# A minibinder for a carboxymuconolactone decarboxylase family protein

The target is a carboxymuconolactone decarboxylase family protein from Chitiniphilus.

Target sequence: MRRTPTTSFHDAAHDTYQALLATSATLARGVLGPRLIELVNLRISQINGCAYCVDMHARDLLAQGCDWQWVNSVVTWHEVDFYTEAERAALGWAEAVTTLARHGRDDAYAALLPHFDERARAELTFVAAVMNTWNRMAITLESQVARAPELPRPAR

Starting binder sequence: DDDLASLGPYSLELRLIDVIDDLERDDAAVARLSDDILEAIIQLADRERRYGYAPPAFGRKLERFARRAERVLEARR

Structure prediction before any mutation:
Amino acid sequence: MRRTPTTSFHDAAHDTYQALLATSATLARGVLGPRLIELVNLRISQINGCAYCVDMHARDLLAQGCDWQWVNSVVTWHEVDFYTEAERAALGWAEAVTTLARHGRDDAYAALLPHFDERARAELTFVAAVMNTWNRMAITLESQVARAPELPRPAR
Amino acid sequence: DDDLASLGPYSLELRLIDVIDDLERDDAAVARLSDDILEAIIQLADRERRYGYAPPAFGRKLERFARRAERVLEARR
């Protein structure tokens, strides 16, 4: 049974919400770029089961021009060859940060080294940690998903 | 910043956060923005209206900025 909040967390804790949003904006201006950030965000949101966030990040990728099959396959990324080696490394690390499983974490981090320098690895880890935070807020405070069946059209 | 029009709603909002903060302090600043930024504001407002991710008060604010951006672009033609 869903709660029907009279005030969203965006309003109720506005300053804290703004600080977290500013953190995400700082990362968006960093070295990773919007495609990689949103790929990682989508995967983390799938793991955590955040319908609001899965909807948002999938639409973001489609709007960026990623095709439907590419986006739809992110949930099973290890079973297809649609992603670059750098993208696969980032996905693996995003999963390791999200699950915090001890086994495999060192291997997931090592896979980053050929593709990401120290700054990029730190930014990627922050992206993953921050998305886990957004997922928790949206899930536990029941952010609503509006029906919007039309898919985004990429700009050209 | 090649093509703001190619960003999705989340990425676009994050890229415009400083511009939106400036406009919250001074709506008249919209008249000094480049065409690319004005078009991006209009796109962001449309996506927020369509998908409803932003808080309602923020969405209303974006609609106000978008209307002004449309007027500025029309005047520049």
């Amino acid at each position: 049974m869903r709660r029907t909040p009279t005030t969203s967390f965006h309003d109720a804790a506005h300053d804290t919400y703004q600080a977290l949003l500013a953190t995400s904006a700082t990362l968006a201006r960093g070295v990773l770029g919007p495609r990689l950030i949103e790929l990682v965000n989508l995967r983390i949101s799938q793991i955590n089961g955040c319908a609001y966030c899965v909807d948002m990040h999938a639409r973001d990728l489609l709007a960026q021009g990623c095709d439907w099959q590419w986006v739809n396959s992110v949930v099973t990324w290890h079973e297809v060859d649609f992603y670059t080696e750098a993208e696969r490394a980032a996905l693996g690390w995003a999963e390791a940060v999200t699950t915090l499983a001890r086994h495999g974490r060192d291997d997931a981090y090592a896979a980053l080294l050929p593709h990401f320098d120290e700054r990029a690895r730190a930014e990627l880890t922050f992206v993953a940690a921050v998305m886990n935070t957004w997922n928790r807020m949206a899930i536990t405070l029941e952010s609503q998903v509006a029906r919007a069946p039309e898919l985004p059209r990429p700009a050209r | 910043d090649d093509d703001l029009a190619s960003l999705g709603p989340y990425s676009l909002e994050l890229r415009l956060i400083d511009v939106i903060d400036d406009l919250e302090r001074d709506d008249a600043a919209v008249a000094r923005l480049s065409d690319d930024i004005l078009e991006a504001i209009i796109q962001l407002a449309d996506r927020e209206r369509r998908y409803g991710y932003a808080p309602p008060a923020f969405g209303r604010k974006l609609e106000r900025f978008a209307r002004r951006a449309e007027r500025v672009l029309e005047a520049r033609r």

All structures and binding outcomes here are computed predictions, not measurements.

## The binder's first and third helices

Step 1 is E13R+I17V+R47W. In the binder's first helix, E13 grazes the target's Y17 and L21, while I17 rests against L21 and A25. In the third helix, R47 just reaches the target's A63. The variant is expected to be a stronger binder and becomes the baseline, the design that further replacements build on. W47 lies against the target's R59 and P152, V17 keeps only L21, and R13 brushes Y17 and M56. The indole's broad surface may help, as may removing a positive charge near R59, but the three replacements cannot be credited separately.

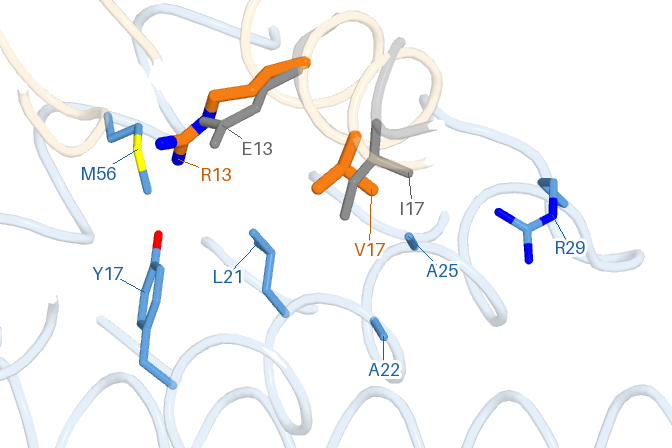
I17V and E13R near the target's Y17, L21, A25 and M56, with old side chains gray, new ones orange and target residues blue. The close-ups each come from a single predicted structure, whose polar contacts are dashed; only those that persist from model to model count as bonds in the text.

Step 2 is L23A+Y51A. Binder L23 has no lasting contact with the target. Y51 lies against the target's R59 and A148 and hydrogen bonds to R59 and the backbone of E150. The pair comes out ahead in the prediction, and both replacements are carried forward. A51 hardly reaches its neighbors, and A23 stays off the interface. Elsewhere, binder S11 regains hydrogen bonds to the target's D60 that it lost in step 1, and W47 shifts from R59 and P152 to A63. Better seating at D60 might offset the missing ring.

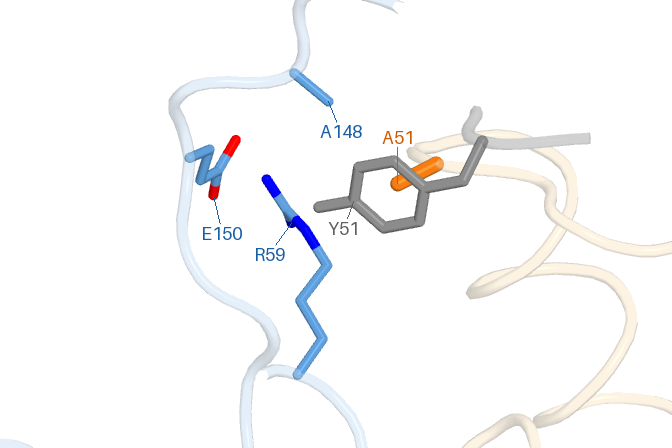
Y51A beside the target's R59, A148 and E150.

Step 3 is Y10N+A51Y. Binder Y10 touches the target's E38, M56, H57 and D60, with a backbone hydrogen bond to D60, while A51 skims R59 and A148. The combination is predicted to stabilize the complex, so the baseline now carries N10 and the original Y51. N10 keeps the M56 contact and the backbone bond, and adds a hydrogen bond to E38. Y51 again covers R59 and A148. A small donor plausibly suits the acidic E38, though the returning ring may share the credit.

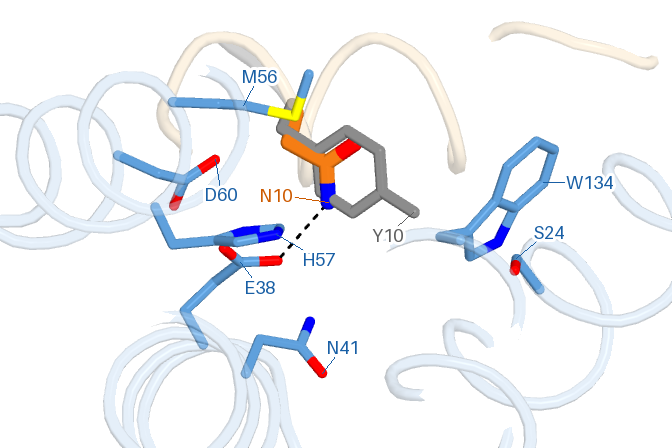
Y10N among the target's E38, M56, H57 and D60.

## The binder's loops

Step 4 is Y53V+A54V. Binder Y53 nestles among the target's Y52, D55, M56 and R59. It hydrogen bonds to the D55 and R59 side chains and the D55 and M56 backbone, while its own backbone bonds to Y52. A54 makes no consistent contact. This variant falls far behind in the prediction and is dropped. V53 only grazes the target's Y52 and M56, and V54 brushes Y52. Valine has neither tyrosine's reach nor its hydroxyl, which likely explains the loss.

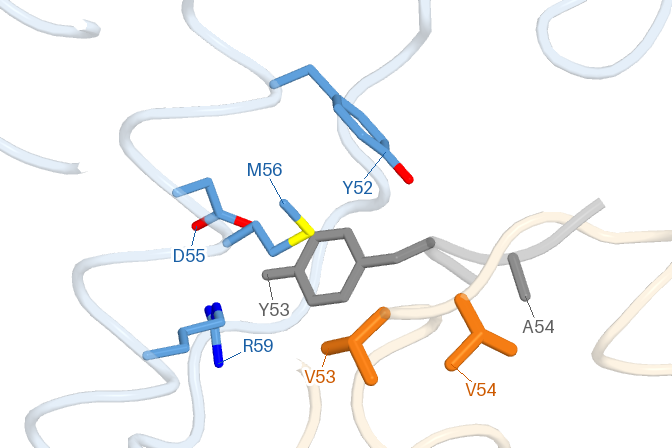
Y53V and A54V by the target's Y52, D55, M56 and R59.

Step 5 is G8K+P9H. At the entry to the binder's first helix, G8 lightly touches the target's D60, A63 and Q64, and P9 sits against D60. The pair is predicted to destabilize the complex severely and is set aside. The variant cannot be placed reliably, so its contacts are unknown. Glycine allows unusual backbone angles and proline often starts a helix, so replacing both may disturb this turn.

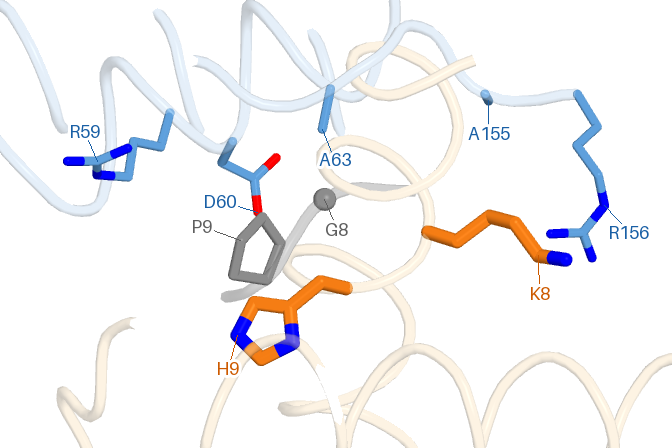
G8K and P9H, overlaid on the earlier design's pose, near the target's R59, D60 and A63.

Step 6 is S6V+L7K+Y53T. Binder S6 skims the target's A63, Q64 and A155, L7 leans on P34, and Y53 fills its site by D55 and R59. A much weaker binder is expected, and the baseline stands. The binder shifts on the target, leaving only faint contacts: V6 with Q64, K7 with P34 and Q64, and T53 with Y52. Losing the tyrosine is a likely cause, and exchanging a hydrophobic contact for a charge at position 7 may add to it.

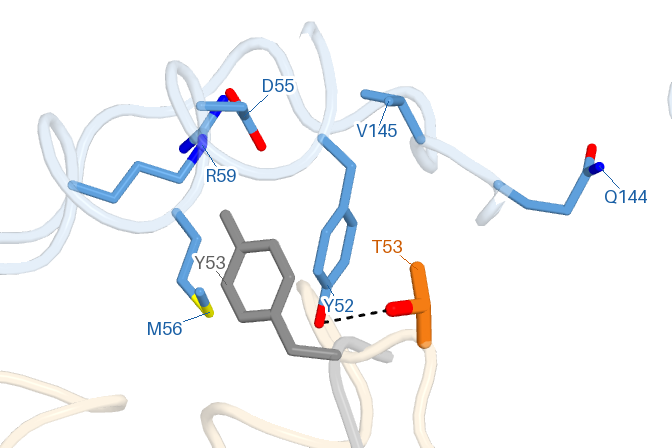
Y53T by the target's Y52, D55, M56 and R59.

Step 7 is L7W+P55A. Binder L7 rests on the target's P34, and binder P55 on the target's H10 and Y17. The variant comes out behind in the prediction and is not kept. W7 still meets P34 but finds no new partner, while A55 loses the target's Y17. Binder L14 also trades A28 for L21. Proline may matter both for covering Y17 and for stiffening its loop, though the bulkier W7 could also be responsible.

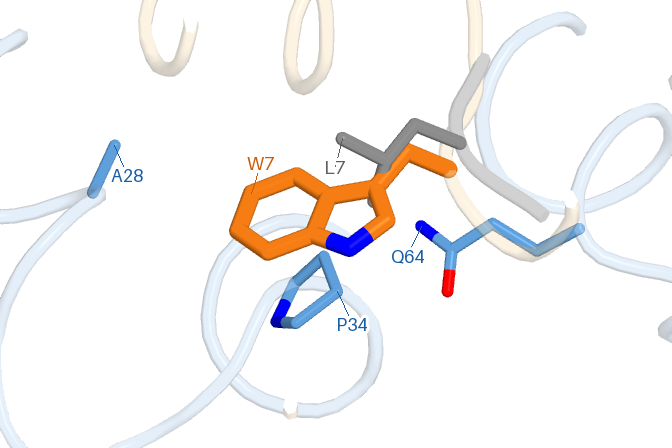
L7W near the target's A28, P34 and Q64.

## Around the target's E38 and E150

Step 8 is N10S+G52L. Binder N10 hydrogen bonds to the target's E38 and touches M56, while G52 has no regular partner. The prediction is essentially unchanged, and the baseline stays. S10 preserves the bonds to E38 and D60, suggesting that another small donor can serve here. L52 picks up the target's A146, but the salt bridge from binder R50 to the target's E150 disappears. These effects may cancel.

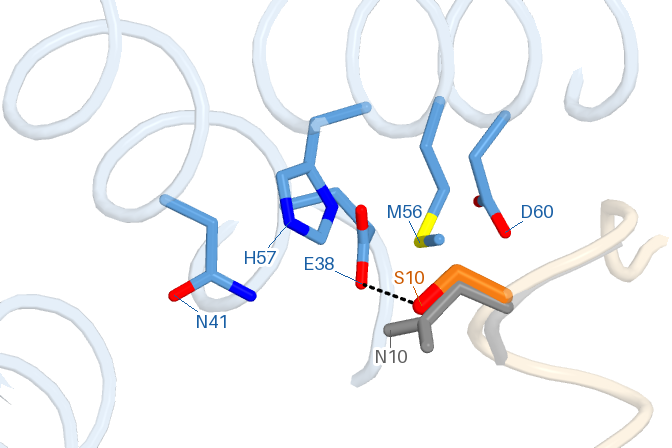
N10S among the target's E38, M56, H57 and D60.

Step 9 is N10E+Y53V. Binder N10 bonds to the target's E38, and Y53 to D55 and R59. Together the replacements are predicted to destabilize the complex greatly, and neither is retained. E10 touches M56 and D60 but no longer bonds to E38, and V53 keeps only M56 and the backbone bond to the target's Y52. A carboxylate near two acidic residues is probably unfavorable. However, Y53V also accompanies the large loss in step 4, so the cost of E10 is uncertain.

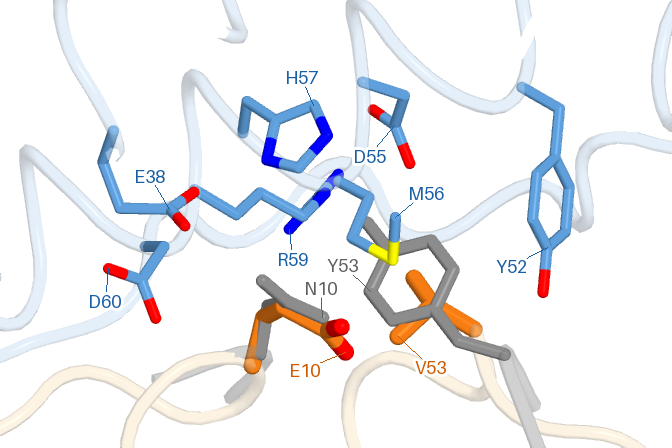
Y53V and N10E with the target's E38, Y52, D55, R59 and D60.

Step 10 is Q43N+R50A. In the binder's third helix, Q43 has no stable contact and R50 forms a salt bridge with the target's E150. The resulting design is expected to be a weaker binder and is discarded. N43 gains the target's A155, while A50 merely brushes A148. The small new contact apparently fails to repay the lost charge pair.

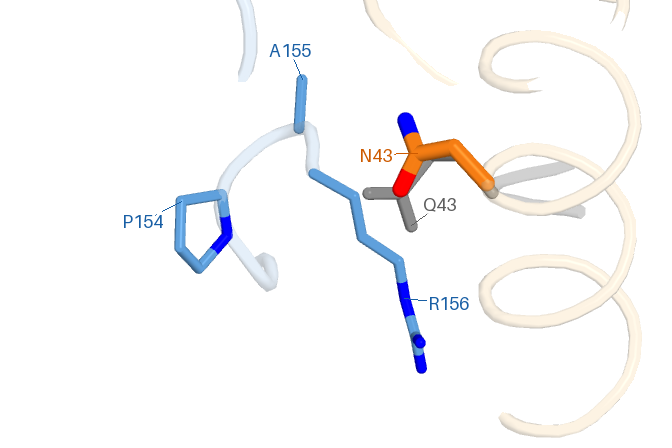
Q43N near the target's P154, A155 and R156.

Step 11 is N10H+S11L. Binder N10 bonds to the target's E38, and S11 bonds to D60 through both backbone and side chain. The prediction puts this pair behind the baseline, which remains. Binder H10 lies against M56, H57 and D60, and L11 against P34 and E38. The backbone bonds to D60 survive, but the side-chain bonds to E38 and D60 are gone. These carboxylates seem to prefer hydrogen bond donors to extra bulk.

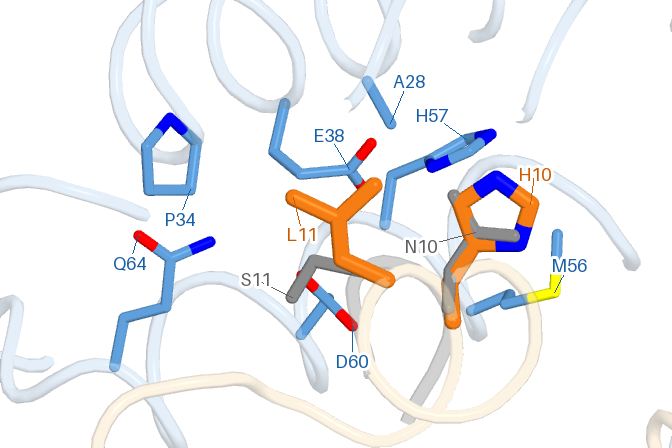
N10H and S11L by the target's P34, E38, M56, H57 and D60.

Step 12 is S6A+R50E. Binder S6 is in light contact with the target's A63, Q64 and A155, and R50 pairs with E150. The variant is predicted to destabilize the complex and is passed over. A6 remains peripheral, and E50 scarcely touches A148 and E150. Reversing the charge removes the salt bridge and may introduce repulsion. With step 10, this points to a useful role for R50, although step 8 loses the bridge without a net penalty.

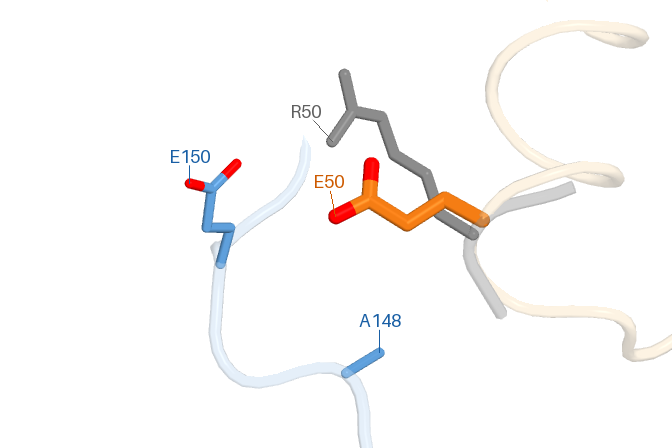
R50E beside the target's A148 and E150.

## The binder's tyrosines and first helix

Step 13 is L7D+Y51A+Y53L. Binder L7 contacts the target's P34, Y51 covers R59 and A148, and Y53 sits among Y52, D55, M56 and R59. This design is expected to be a far weaker binder and is rejected. No dependable binding arrangement emerges. Since Y51A is tolerated in step 2, suspicion falls more on the loss of Y53 and the charge at position 7.

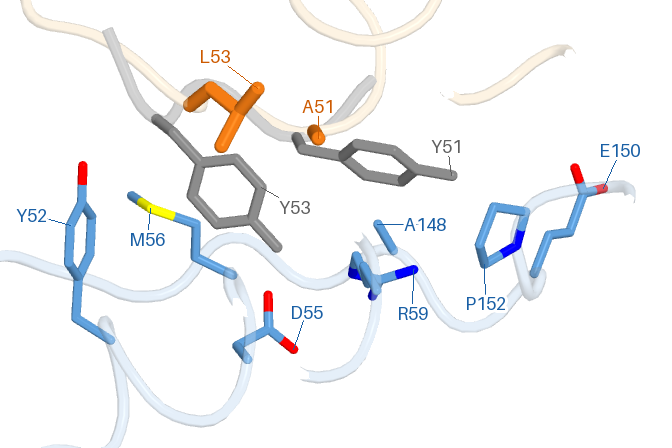
Y53L and Y51A, overlaid on the earlier design's pose, near the target's Y52, D55, R59 and A148.

Step 14 is R15Y+E39D. Binder R15 just grazes the target's A28, and E39 lies away from the interface. The pair comes out behind in the prediction, leaving the baseline in place. Neither new residue makes lasting contact with the target, so the contacts do not explain the result.

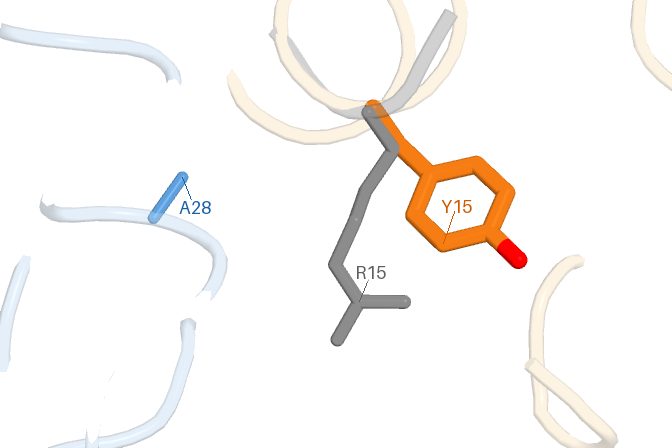
R15Y near the target's A28.

Step 15 is Y51W+Y53L. Both binder tyrosines touch the target's R59, with Y51 also reaching A148 and Y53 bonding to D55. The prediction places the variant far behind, and it goes no further. W51 meets R59 and P152 but loses A148. L53 keeps M56, R59 and the backbone bond to the target's Y52, yet its side chain cannot form hydrogen bonds. Hydrophobic contact alone appears insufficient at position 53.

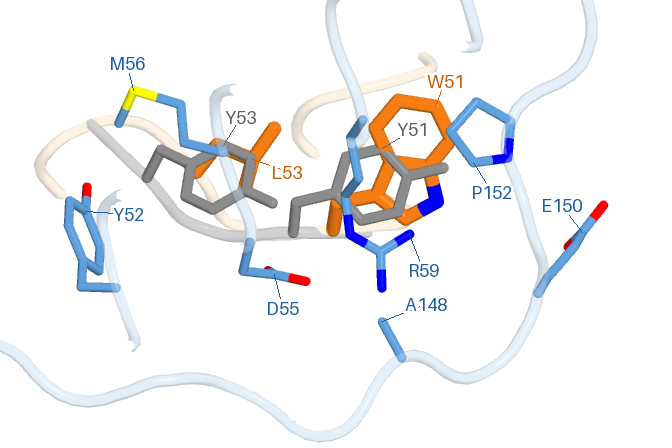
Y53L and Y51W by the target's Y52, D55, R59, A148 and P152.

Step 16 is N10H+Y51F. Binder N10 bonds to the target's E38, and Y51 rests against R59 and A148. A weaker binder is expected, so both replacements are dropped. F51 keeps those partners and adds P152, while binder H10 touches M56 and H57 without bonding to E38. As in step 11, that missing bond is a plausible cause, though the lost hydroxyl at position 51 could contribute.

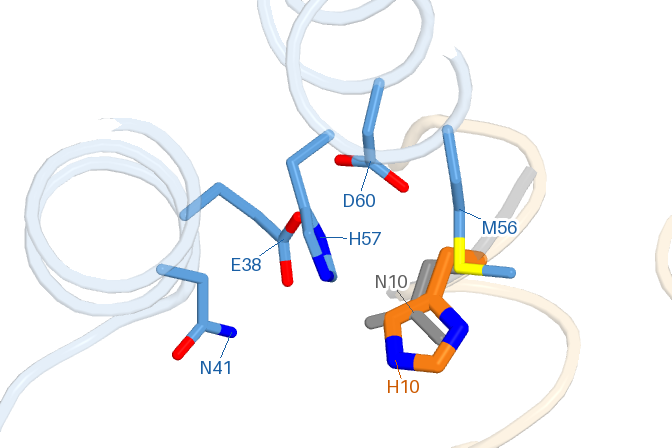
N10H among the target's E38, M56, H57 and D60.

Step 17 is L14V+E39R+Y53H. Binder L14 lies across the target's S24, A25 and A28, E39 has no partner, and Y53 spans Y52, D55, M56 and R59. The trio is predicted to destabilize the complex substantially and is not adopted. V14 loses A28, and R39 finds no contact. H53 retains much of the packing and a bond to D55, but loses R59 and the bonds to the D55 and M56 backbone. Even a polar ring seems too short to replace tyrosine, although the smaller V14 may also cost something.

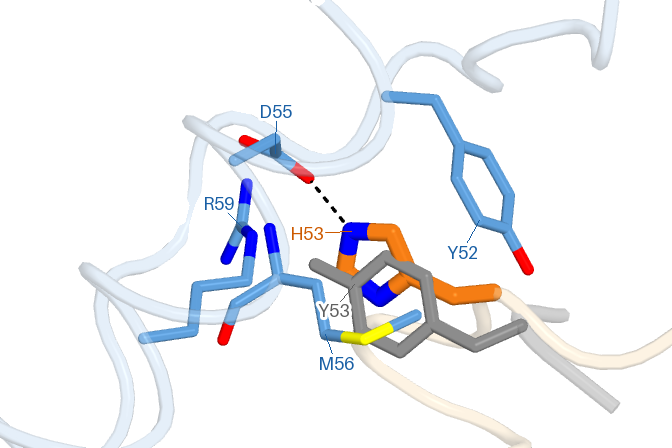
Y53H by the target's Y52, D55, M56 and R59.

Step 18 is S6F+P9A. Binder S6 lightly meets the target's A63, Q64 and A155, and P9 presses against D60. The design comes out far behind in the prediction, and the baseline holds. F6 reaches the target's R156, while A9 hardly touches D60. Farther away, binder R50 loses its salt bridge and Y53 its packing against R59. A looser helix start or the new bulk may change how the whole binder sits.

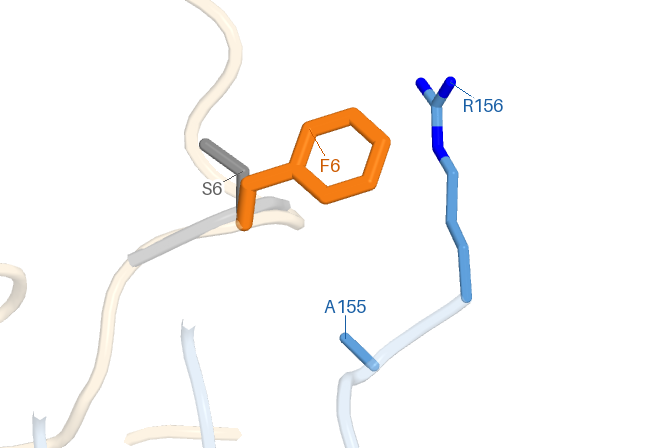
S6F near the target's A155 and R156.

Step 19 is G8N+L14Y. Binder G8 skims the target's D60, A63 and Q64, and L14 covers S24, A25 and A28. The variant is expected to be a much weaker binder and is left aside. N8 bonds to D60 and touches Q64, and Y14 adds L21. However, binder L7 leaves P34 and S11 loses its bonds to D60. The larger side chains probably push the start of the helix out of position, at a cost the new contacts do not recover.

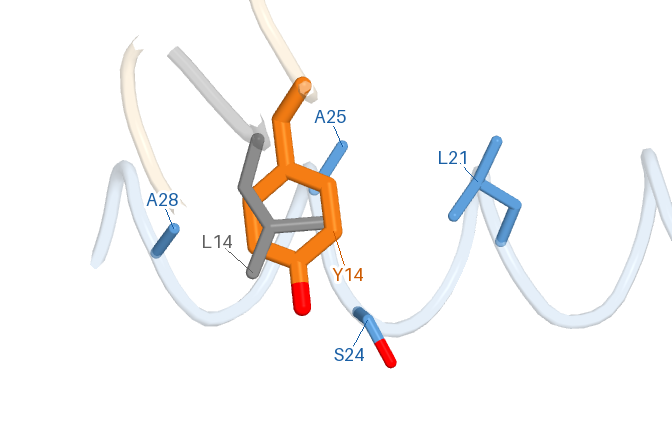
L14Y against the target's L21, S24, A25 and A28.

## The interface as a whole

The best design is the baseline from step 3, carrying Y10N+E13R+I17V+L23A+R47W. It is expected to be a much stronger binder than the starting design, and its interface is predicted with confidence.

Final binder sequence: DDDLASLGPNSLRLRLVDVIDDAERDDAAVARLSDDILEAIIQLADWERRYGYAPPAFGRKLERFARRAERVLEARR

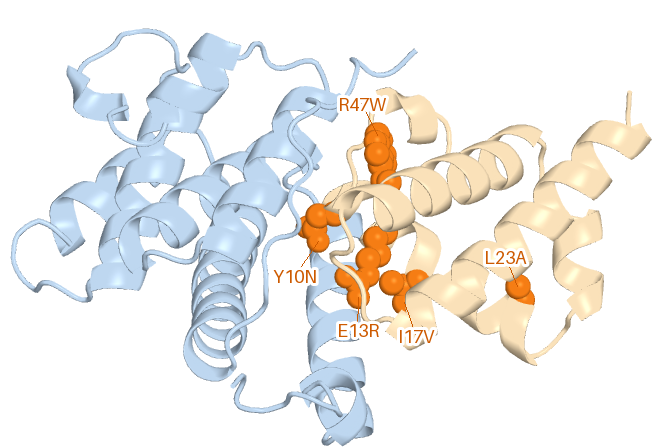
The final complex, with the target pale blue, the binder pale orange and side chains that differ from the start as orange spheres.

The predictions most consistently favor tyrosine at binder position 53, where it combines packing and hydrogen bonding among the target's Y52, D55, M56 and R59. Every variant that replaces it falls far behind, though each also carries other changes. At the start of the first helix, they favor keeping G8 and P9, a small donor such as asparagine or serine at position 10 for the target's E38, and serine at position 11 for D60.

Around these sites, the favored design uses moderately sized nonpolar residues: binder L7 on the target's P34, L14 on S24, A25 and A28, V17 on L21, and P55 on the target's H10 and Y17. Binder W47 covers A63, and Y51 covers R59 and A148, although its ring appears less essential than that of Y53. Salt bridges join binder R50 to the target's E150 and binder D18, which no step tests, to R29.

The predictions argue against acidic residues facing the target's E38 or E150, charge at binder position 7, and added bulk around the start of the first helix, especially where it costs a hydrogen bond to E38 or D60.